A tyrosine on a loop near the start of the target chain is the most distinctive residue of this site, offering both an aromatic ring and a hydroxyl group. Beyond it come a glycine, an isoleucine and a short helix that mixes nonpolar residues with lysines. The target is a STAS/SEC14 domain-containing protein from Lachnospiraceae, possibly just one domain of it, and the binder is a nanobody.

Target sequence: MIDLYGIVSIPFLKKSAFTGSFRKMRYRLEKVVVEGEERLKATFWWRDVCWEKVLNDEKHSADFSFDKEGLEKAVAWLNQDYEKENKPEE

Starting nanobody: QVQLVESGGGLVQPGGSLRLSCAASGFTFSDYHMNWYRQVPGQGLEWVTSIGYSGRIAYADSVKGRFTVSRDNPKSTVSLQMNSLKPEDTGVYYCMAWSDYDYEEGHWGQGTQVTVSS

Predicted structure:
Amino acid sequence: MIDLYGIVSIPFLKKSAFTGSFRKMRYRLEKVVVEGEERLKATFWWRDVCWEKVLNDEKHSADFSFDKEGLEKAVAWLNQDYEKENKPEE
Amino acid sequence: QVQLVESGGGLVQPGGSLRLSCAASGFTFSDYHMNWYRQVPGQGLEWVTSIGYSGRIAYADSVKGRFTVSRDNPKSTVSLQMNSLKPEDTGVYYCMAWSDYDYEEGHWGQGTQVTVSS
Repeated sequence: MIDLYGIVSIPFLKKSAFTGSFRKMRYRLEKVVVEGEERLKATFWWRDVCWEKVLNDEKHSADFSFDKEGLEKAVAWLNQDYEKENKPEE
Repeated sequence: QVQLVESGGGLVQPGGSLRLSCAASGFTFSDYHMNWYRQVPGQGLEWVTSIGYSGRIAYADSVKGRFTVSRDNPKSTVSLQMNSLKPEDTGVYYCMAWSDYDYEEGHWGQGTQVTVSS
């Protein structure tokens, strides 16, 4: 389970993207501007390649508010999708 | 008045060690998550390590096993011990503080230069 509390922050995301991994999942958190509004874009992919090499049709993305609540929802979204698609059987 | 001041940077040969320090003032240090970032010329800011207000630690994969972060709440300092330094560790190192009550802006230091070169 991905837990970024105390690690990834809004002040950092204002300046740079954060890229991480959890087992098979690679992911990226970044600020984007959509129609003049700052948004938090979360992206994940399953191949063990860097952001620059992953193909657009392999990326899975969602956007959230660019604040504390949005960051918390973005992490929850990454964990929810990991659990659906790649969690080993119990 | 909030202030973060990094120190301990310098020039060192590959395989060498440095210890960075970040002295904080103007806020309740024990409530803050402390972070180290670095910036290589021509590239963006890179996360290096975090130490949360409760002492939870995380490292970037590129520094795991070589770097050790610690904090001293009574002295309002966070430290970064850097061992087995490589040329790719060269950059300006910044400390940053943020909390649940100071979530949007945080506080940034001015940075200290680390150069790893023969």

Numbering runs sequentially along each chain, without an antibody scheme. All structures and binding outcomes here are computational predictions, and none has been measured.

At the start, the nanobody's CDR1 and CDR2 loops lie near the target's Tyr5, Gly6 and Ile7. Its framework covers target Phe12, and CDR3 runs from Tyr5 along the helix to Lys14. Every mutation is made in the nanobody.

What happens in the first trial, when alanine 58 to histidine enlarges a CDR2 side chain? The design ranks worse, so the starting nanobody stays. Histidine rests against target Ile7, as alanine did, but its neighbours adjust. Binder Ser50 trades its Ile7 contact for a hydrogen bond to the target's Gly6 backbone, while binder His33 leaves Gly6 and binder Tyr53 leaves Tyr5. Those losses may outweigh the new bond.

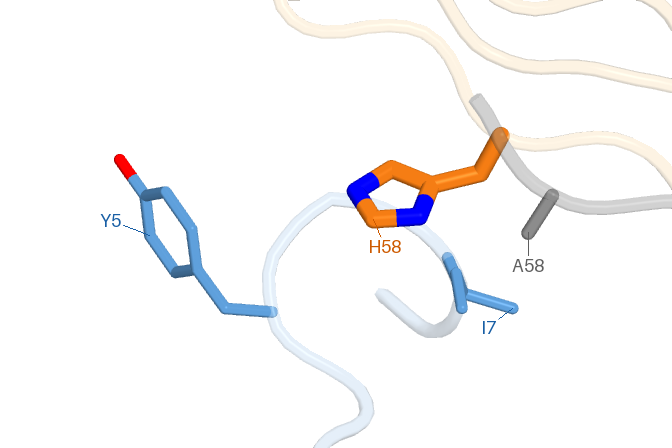
Alanine 58 to histidine beside target Tyr5 and Ile7, with the old side chain gray, the new one orange and target residues blue. These views use one predicted model apiece and draw its polar contacts as dashes; the text counts only contacts that most of the models share.

What if alanine 58 to histidine comes with tyrosine 103 to tryptophan and glutamate 104 to leucine, both in CDR3? This ranks better, and all three are carried forward. Tryptophan keeps tyrosine's contacts with target Ile10 and Lys68 and also reaches Asp67, plausibly through its broader ring. Leucine preserves the backbone hydrogen bond to target Lys14, and binder Asp100 gains one to Lys68. Since histidine alone ranks worse, the CDR3 pair appears to make the difference, though its members cannot be separated.

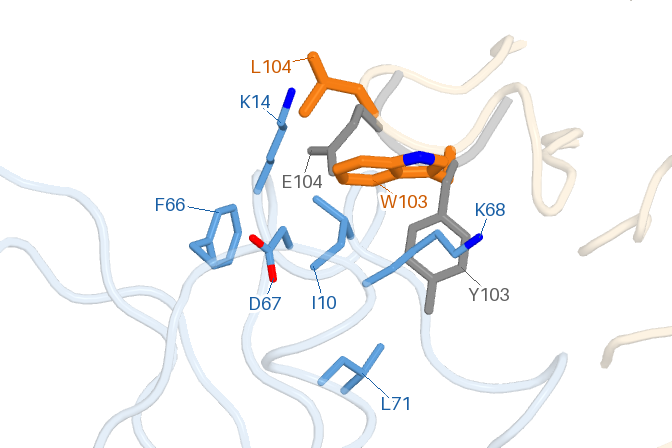
Tyrosine 103 to tryptophan and glutamate 104 to leucine near target Ile10, Lys14, Asp67 and Lys68.

How does CDR3 take methionine 96 to phenylalanine, glutamate 105 to aspartate and glycine 106 to asparagine? The variant ranks far worse and is dropped, with no reliable placement on the target. Met96 and, faintly, Gly106 met target Pro11, while Glu105 formed a salt bridge with Lys14. Added bulk near the proline or a shorter reach to the lysine could each be responsible.

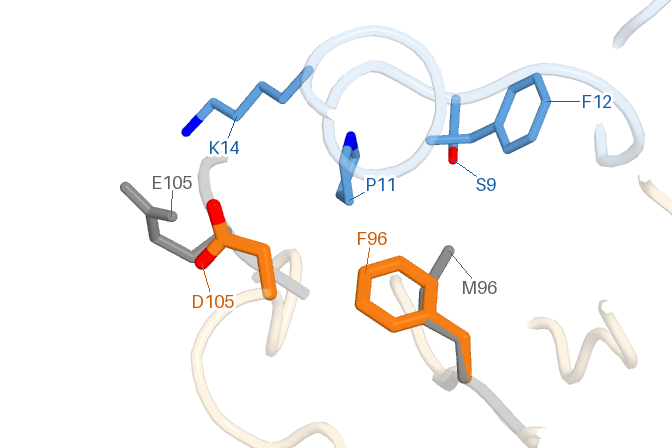
Glutamate 105 to aspartate and methionine 96 to phenylalanine, laid onto the earlier pose near target Pro11, Phe12 and Lys14.

Does moving a branch in the side chain, leucine 104 to isoleucine, matter? The ranking is about the same, and leucine stays. Both residues bond to target Lys14 through their backbone, which the two isomers can offer equally.

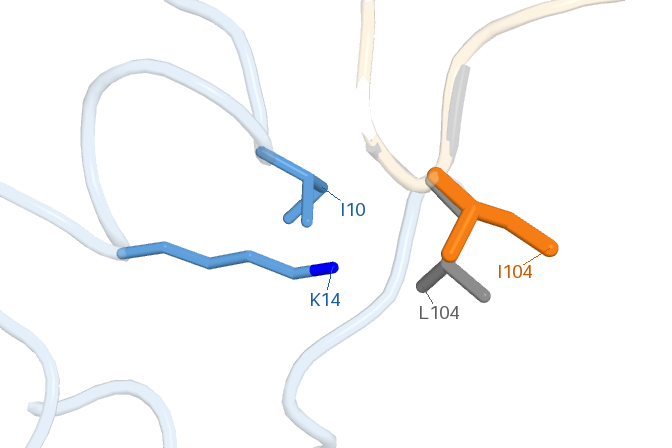
Leucine 104 to isoleucine beside target Ile10 and Lys14.

What comes of glycine 52 to isoleucine in CDR2? It ranks better and joins the best design so far. Glycine had no consistent contact with the target, whereas isoleucine nestles against Tyr5 and Gly6. A nonpolar side chain suits an aromatic ring and the exposed backbone of a glycine, so it probably fills empty space. The hydrogen bond to the Gly6 backbone also passes from binder Ser50 to Asn35.

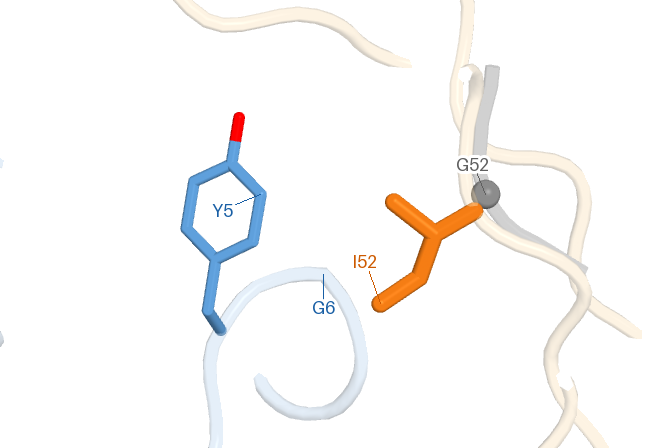
Glycine 52 to isoleucine beside target Tyr5 and Gly6.

And glycine 106 to aspartate, over in CDR3? This ranks far worse and is set aside. Where glycine only grazed target Pro11, aspartate presses against it, hydrogen bonds to Ser9 and forms a salt bridge with Lys15. Yet framework Leu45 loses its contact with target Lys15 and its backbone bond to Ser16. The side chain seems to disturb the surrounding fit by more than its new bonds repay.

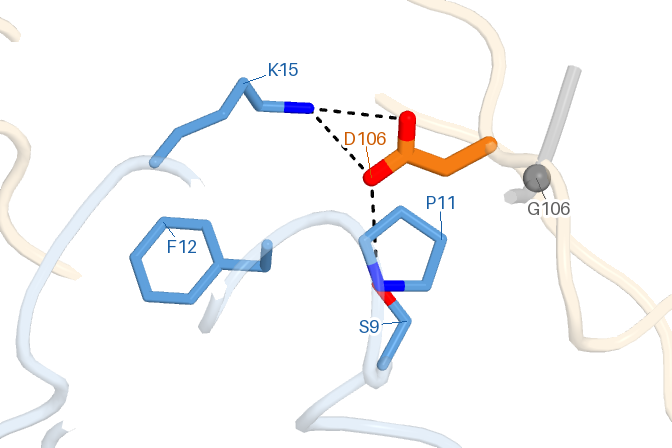
Glycine 106 to aspartate among target Ser9, Pro11, Phe12 and Lys15.

Next, what of serine 50 to isoleucine in CDR2 with aspartate 100 to valine in CDR3? The pair ranks far worse, yields no trustworthy complex and is not kept. Ser50 lay against target Ile7, and Asp100 hydrogen bonded to Tyr5 and, through its backbone, to Lys68. Valine's side chain cannot bond to the tyrosine, and isoleucine may crowd Ile7, but either explanation is a guess.

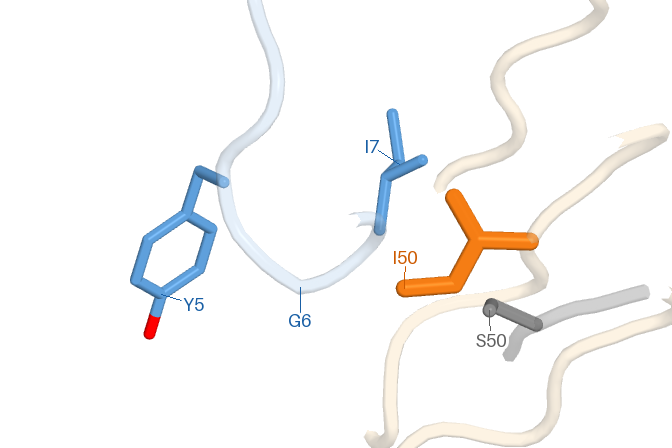
Serine 50 to isoleucine near target Tyr5, Gly6 and Ile7.

Where does histidine 58 to phenylalanine, combined with tryptophan 98 to asparagine in CDR3, end up? It ranks far worse, again without a dependable model, and both are discarded. His58 touched target Ile7, and Trp98 covered Gly6 and Ser9. A small polar amide would leave much of that stretch bare, although the phenylalanine may contribute too.

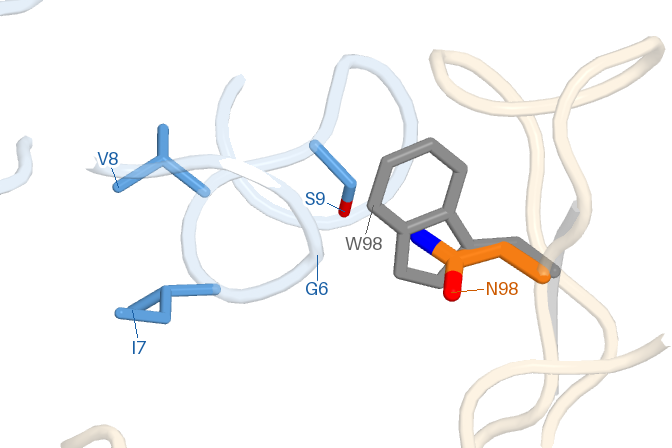
Tryptophan 98 to asparagine, laid onto the earlier pose along target Gly6 to Ser9.

How does a more polar surface fare, with tyrosine 53 to serine, tryptophan 103 to aspartate and leucine 104 to glutamate? It ranks worse, leaving the best design so far unchanged. Ser53 in CDR2 no longer holds target Tyr5, and Asp103 only brushes Ile10, Pro11 and Lys68. Glu104 retains the backbone bond to Lys14. Losing the two aromatic surfaces is the likely cost.

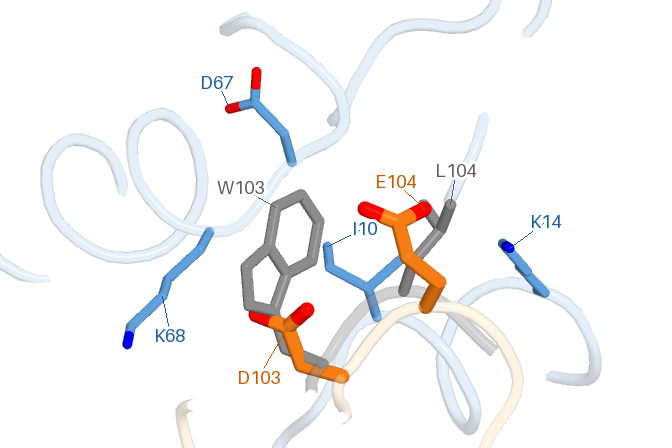
Tryptophan 103 to aspartate and leucine 104 to glutamate near target Ile10, Lys14, Asp67 and Lys68.

What about a ring in each CDR, through asparagine 35 to tyrosine, arginine 56 to tyrosine and aspartate 100 to tyrosine? The result ranks worse, and none is retained. Tyr35 exchanges a hydrogen bond to target Gly6 for close contact with Gly6 and Ser9. Tyr100 lies against target Tyr5 and Lys68 and bonds to the Gly6 and Val8 backbone, but gives up aspartate's bond to Tyr5. The salt bridge from position 56 to target Asp3 disappears, as does framework Trp47's contact with Phe18. The new contacts apparently fail to compensate.

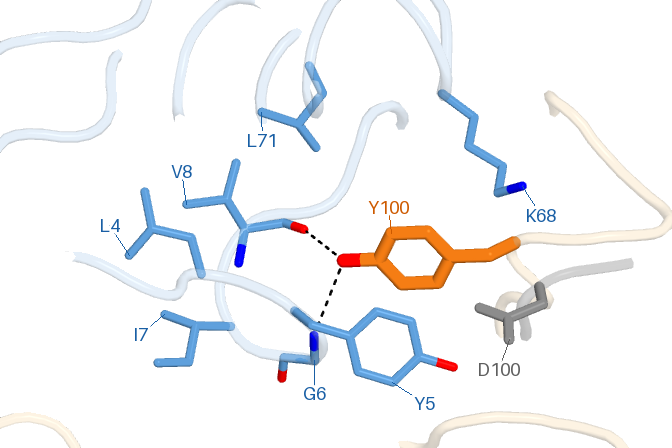
Aspartate 100 to tyrosine near target Tyr5, Gly6, Val8 and Lys68.

Suppose tryptophan 98 to asparagine is paired with tryptophan 103 to leucine: what then? The design ranks far worse and is dropped, its position on the target unresolved. One ring covered target Gly6 and Ser9, and the other Ile10, Asp67 and Lys68. Both variants carrying Asn98 have now lost a clear placement, which casts suspicion on it without isolating it.

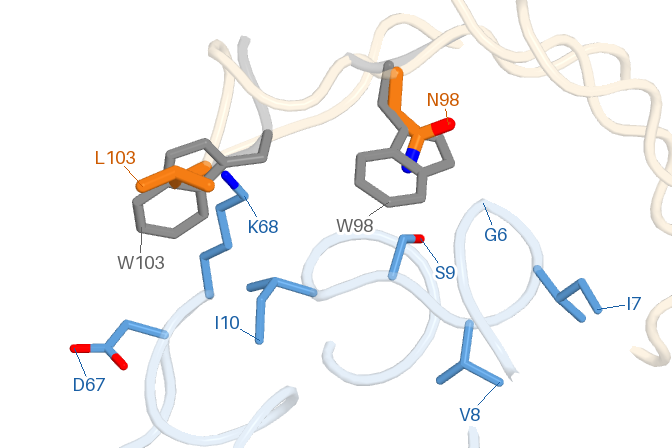
Tryptophan 98 to asparagine and tryptophan 103 to leucine, laid onto the earlier pose near target Gly6, Ser9, Ile10 and Lys68.

What does histidine 58 to leucine do alone? The ranking hardly moves, so histidine remains. Leucine meets target Ile7 just as histidine did. Binder Ile52 now reaches Ile7 and Arg56 adds contact with Asp3, while Asn35 loses its bond to Gly6. This spot seems not to need a ring.

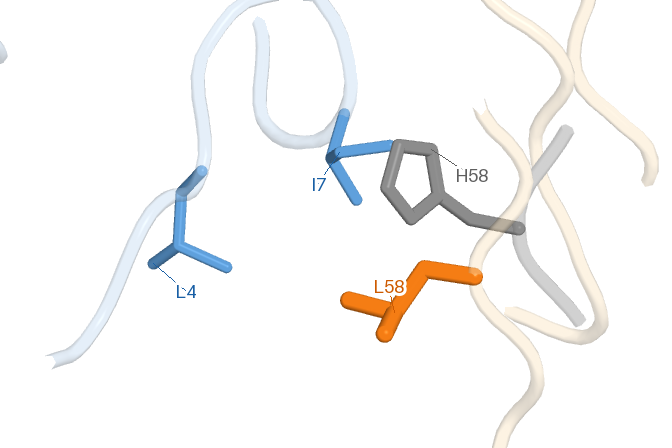
Histidine 58 to leucine beside target Leu4 and Ile7.

How do histidine 33 to glutamine in CDR1, arginine 56 to valine and glutamate 105 to glutamine work together? They rank far worse and go no further. Gln33 bonds to the target's Gly6 backbone but lacks histidine's contact with Tyr5. Val56 cannot pair with target Asp3, and Gln105 reduces the Lys14 salt bridge to a neutral hydrogen bond. Lost charge pairing and thinner cover on Tyr5 may both count.

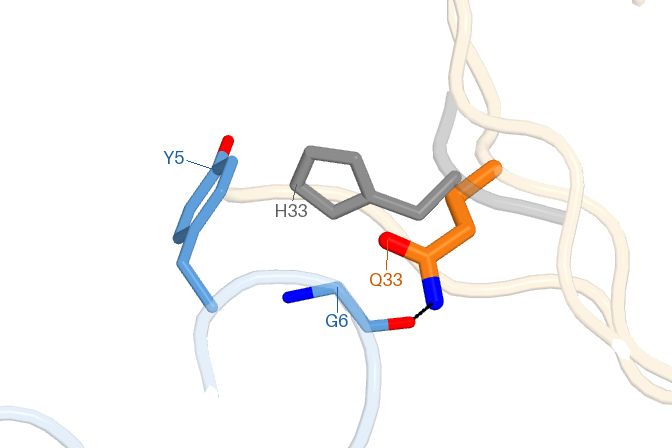
Histidine 33 to glutamine beside target Tyr5 and Gly6.

What follows from asparagine 35 to glycine in CDR1 with isoleucine 57 to threonine in CDR2? This ranks better, and both enter the best design so far. Neither new residue keeps steady contact with the target. Binder Ser50 takes over Asn35's bond to the Gly6 backbone, and Trp47 gains target Phe12, although Arg56 loses its salt bridge and Tyr53 slips away from Tyr5. The extra room may let the framework settle, but the contacts do not clearly explain the gain.

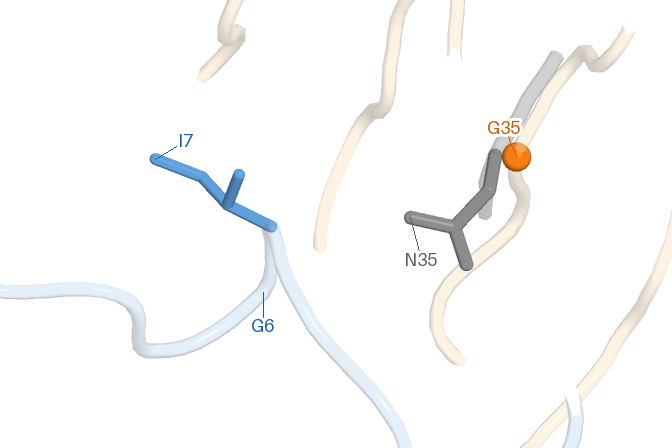
Asparagine 35 to glycine near target Gly6 and Ile7.

And serine 50 to aspartate, with tyrosine 53 to isoleucine and leucine 104 to serine? The combination ranks worse and is left behind. Ser104 adds a second kind of bond to target Lys14, through its side chain, while Ile53 loses tyrosine's faint touch on Tyr5. Asp50 gives up the bond to the Gly6 backbone, perhaps because a carboxylate cannot donate a hydrogen bond as serine can.

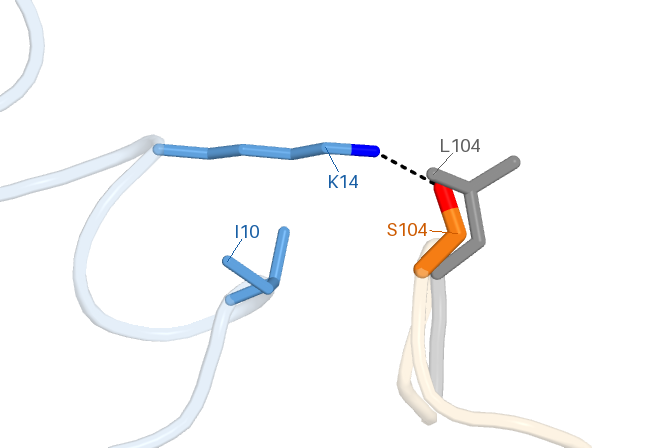
Leucine 104 to serine beside target Ile10 and Lys14.

What is the effect of isoleucine 52 to leucine, tryptophan 98 to leucine and aspartate 100 to asparagine? The variant ranks far worse and is not adopted. Leu52 keeps the same partners, and Asn100 still bonds to target Tyr5, though it no longer lies snugly against it. Leu98 moves from tryptophan's place over Gly6 and Ser9 to Ile7 and Val8. The whole nanobody shifts, suggesting that the large ring helps set its position.

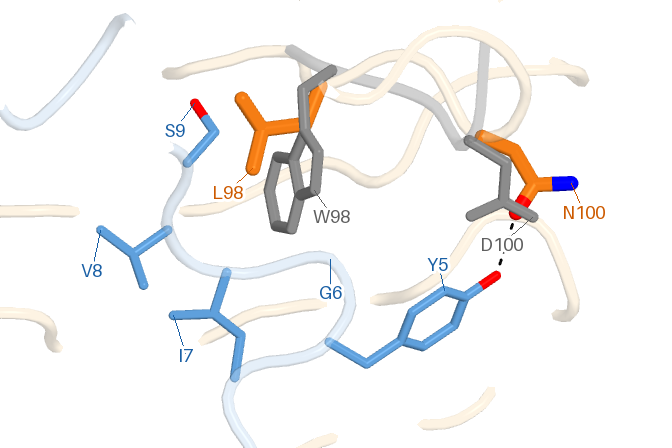
Tryptophan 98 to leucine and aspartate 100 to asparagine along target Tyr5 to Ser9, with the old binder laid onto the new pose.

How does tryptophan 98 to tyrosine fare alongside glycine 106 to leucine? It ranks far worse, so both original residues stay. Tyr98 still covers target Gly6 and Ser9 and adds bonds to the Gly6 and Ile7 backbone. Leu106 reaches Pro11, Phe12 and Lys15, but binder Met96 loses Pro11 and His33 loses its bond to Tyr5. The leucine may act as a wedge, though the tyrosine's share is unknown.

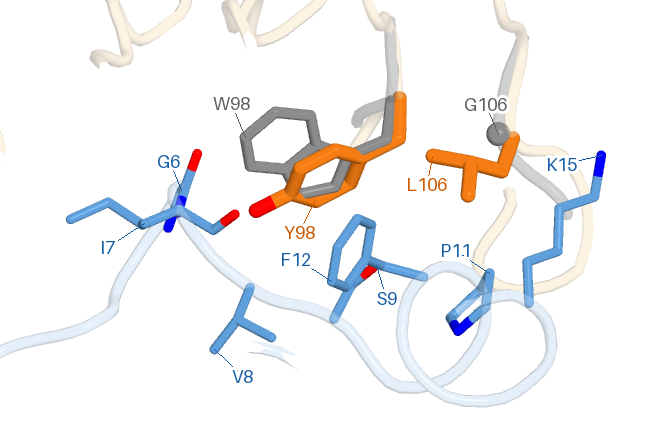
Tryptophan 98 to tyrosine and glycine 106 to leucine near target Gly6, Ser9, Pro11 and Lys15, with the old binder laid onto the new pose.

What about glycine 106 to valine by itself? This too ranks far worse, and glycine stays. Valine makes firmer contact with target Pro11, but framework Leu45 and Trp47 both lose Phe12. Since charged and nonpolar replacements alike fare poorly, the position probably needs glycine's small size or its backbone flexibility.

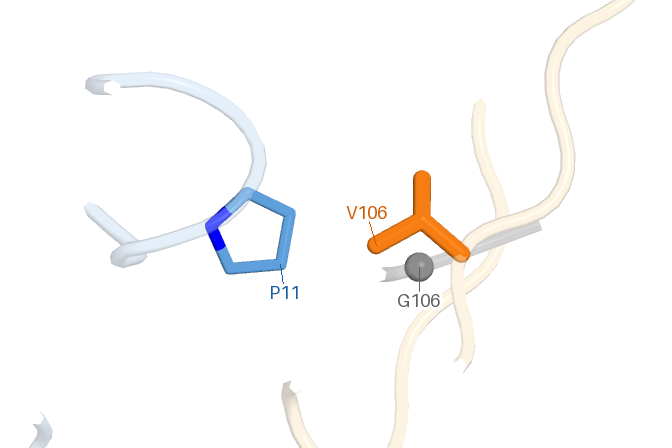
Glycine 106 to valine beside target Pro11.

What happens when tryptophan 103 to isoleucine is the only mutation? The design ranks worse, and tryptophan is kept. Isoleucine makes no lasting contact where the ring spanned target Ile10, Asp67 and Lys68. Binder Asp102 also ends up near the like-charged Asp67, and Trp108 loses Pro11. Being nonpolar is apparently not enough without the ring's reach.

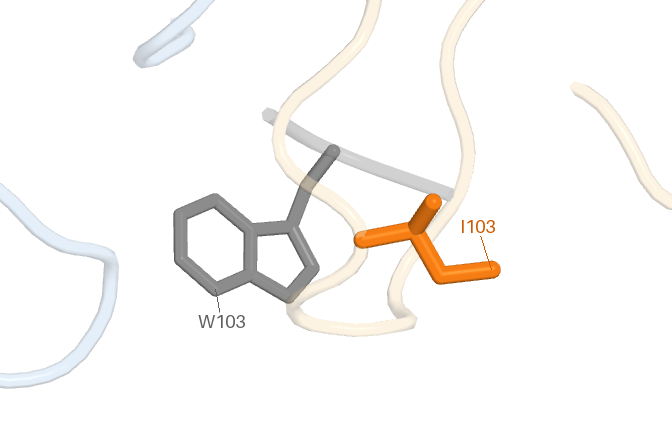
Tryptophan 103 to isoleucine, with the old binder laid onto the new pose and no target residue close enough to be drawn.

The best design overall carries asparagine 35 to glycine, glycine 52 to isoleucine, isoleucine 57 to threonine, alanine 58 to histidine, tyrosine 103 to tryptophan and glutamate 104 to leucine. It ranks far better than the start, and its interface is predicted with confidence.

Final nanobody: QVQLVESGGGLVQPGGSLRLSCAASGFTFSDYHMGWYRQVPGQGLEWVTSIIYSGRTHYADSVKGRFTVSRDNPKSTVSLQMNSLKPEDTGVYYCMAWSDYDWLEGHWGQGTQVTVSS

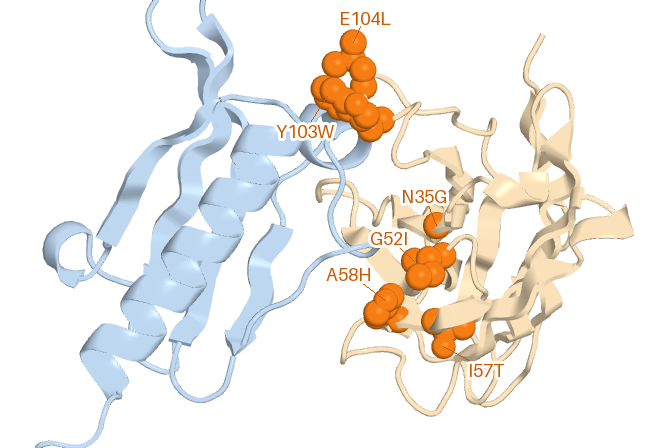
The whole final complex, with the target pale blue, the binder pale orange and side chains that differ from the start as orange spheres.

The predictions favor a binder that covers the target's Tyr5 loop and the neighbouring helix together. Around the loop, they favor a nonpolar isoleucine at binder position 52, hydrogen bonds to Tyr5 from His33 and Asp100, and Ser50 bonding to the Gly6 backbone. Trp98 appears important over Gly6 and Ser9, although it was never changed alone. Along the helix, they favor a broad aromatic ring at 103, Met96 against Pro11 and an acid at 105 facing Lys14, with framework Tyr37, Leu45 and Trp47 enclosing Phe12. Position 58 accepts histidine or leucine, and position 104 keeps its backbone bond with every side chain tried.

The predictions argue against shrinking the side chains at 98 and 103, and most clearly against replacing Gly106, where new contacts come at the expense of the fit around them.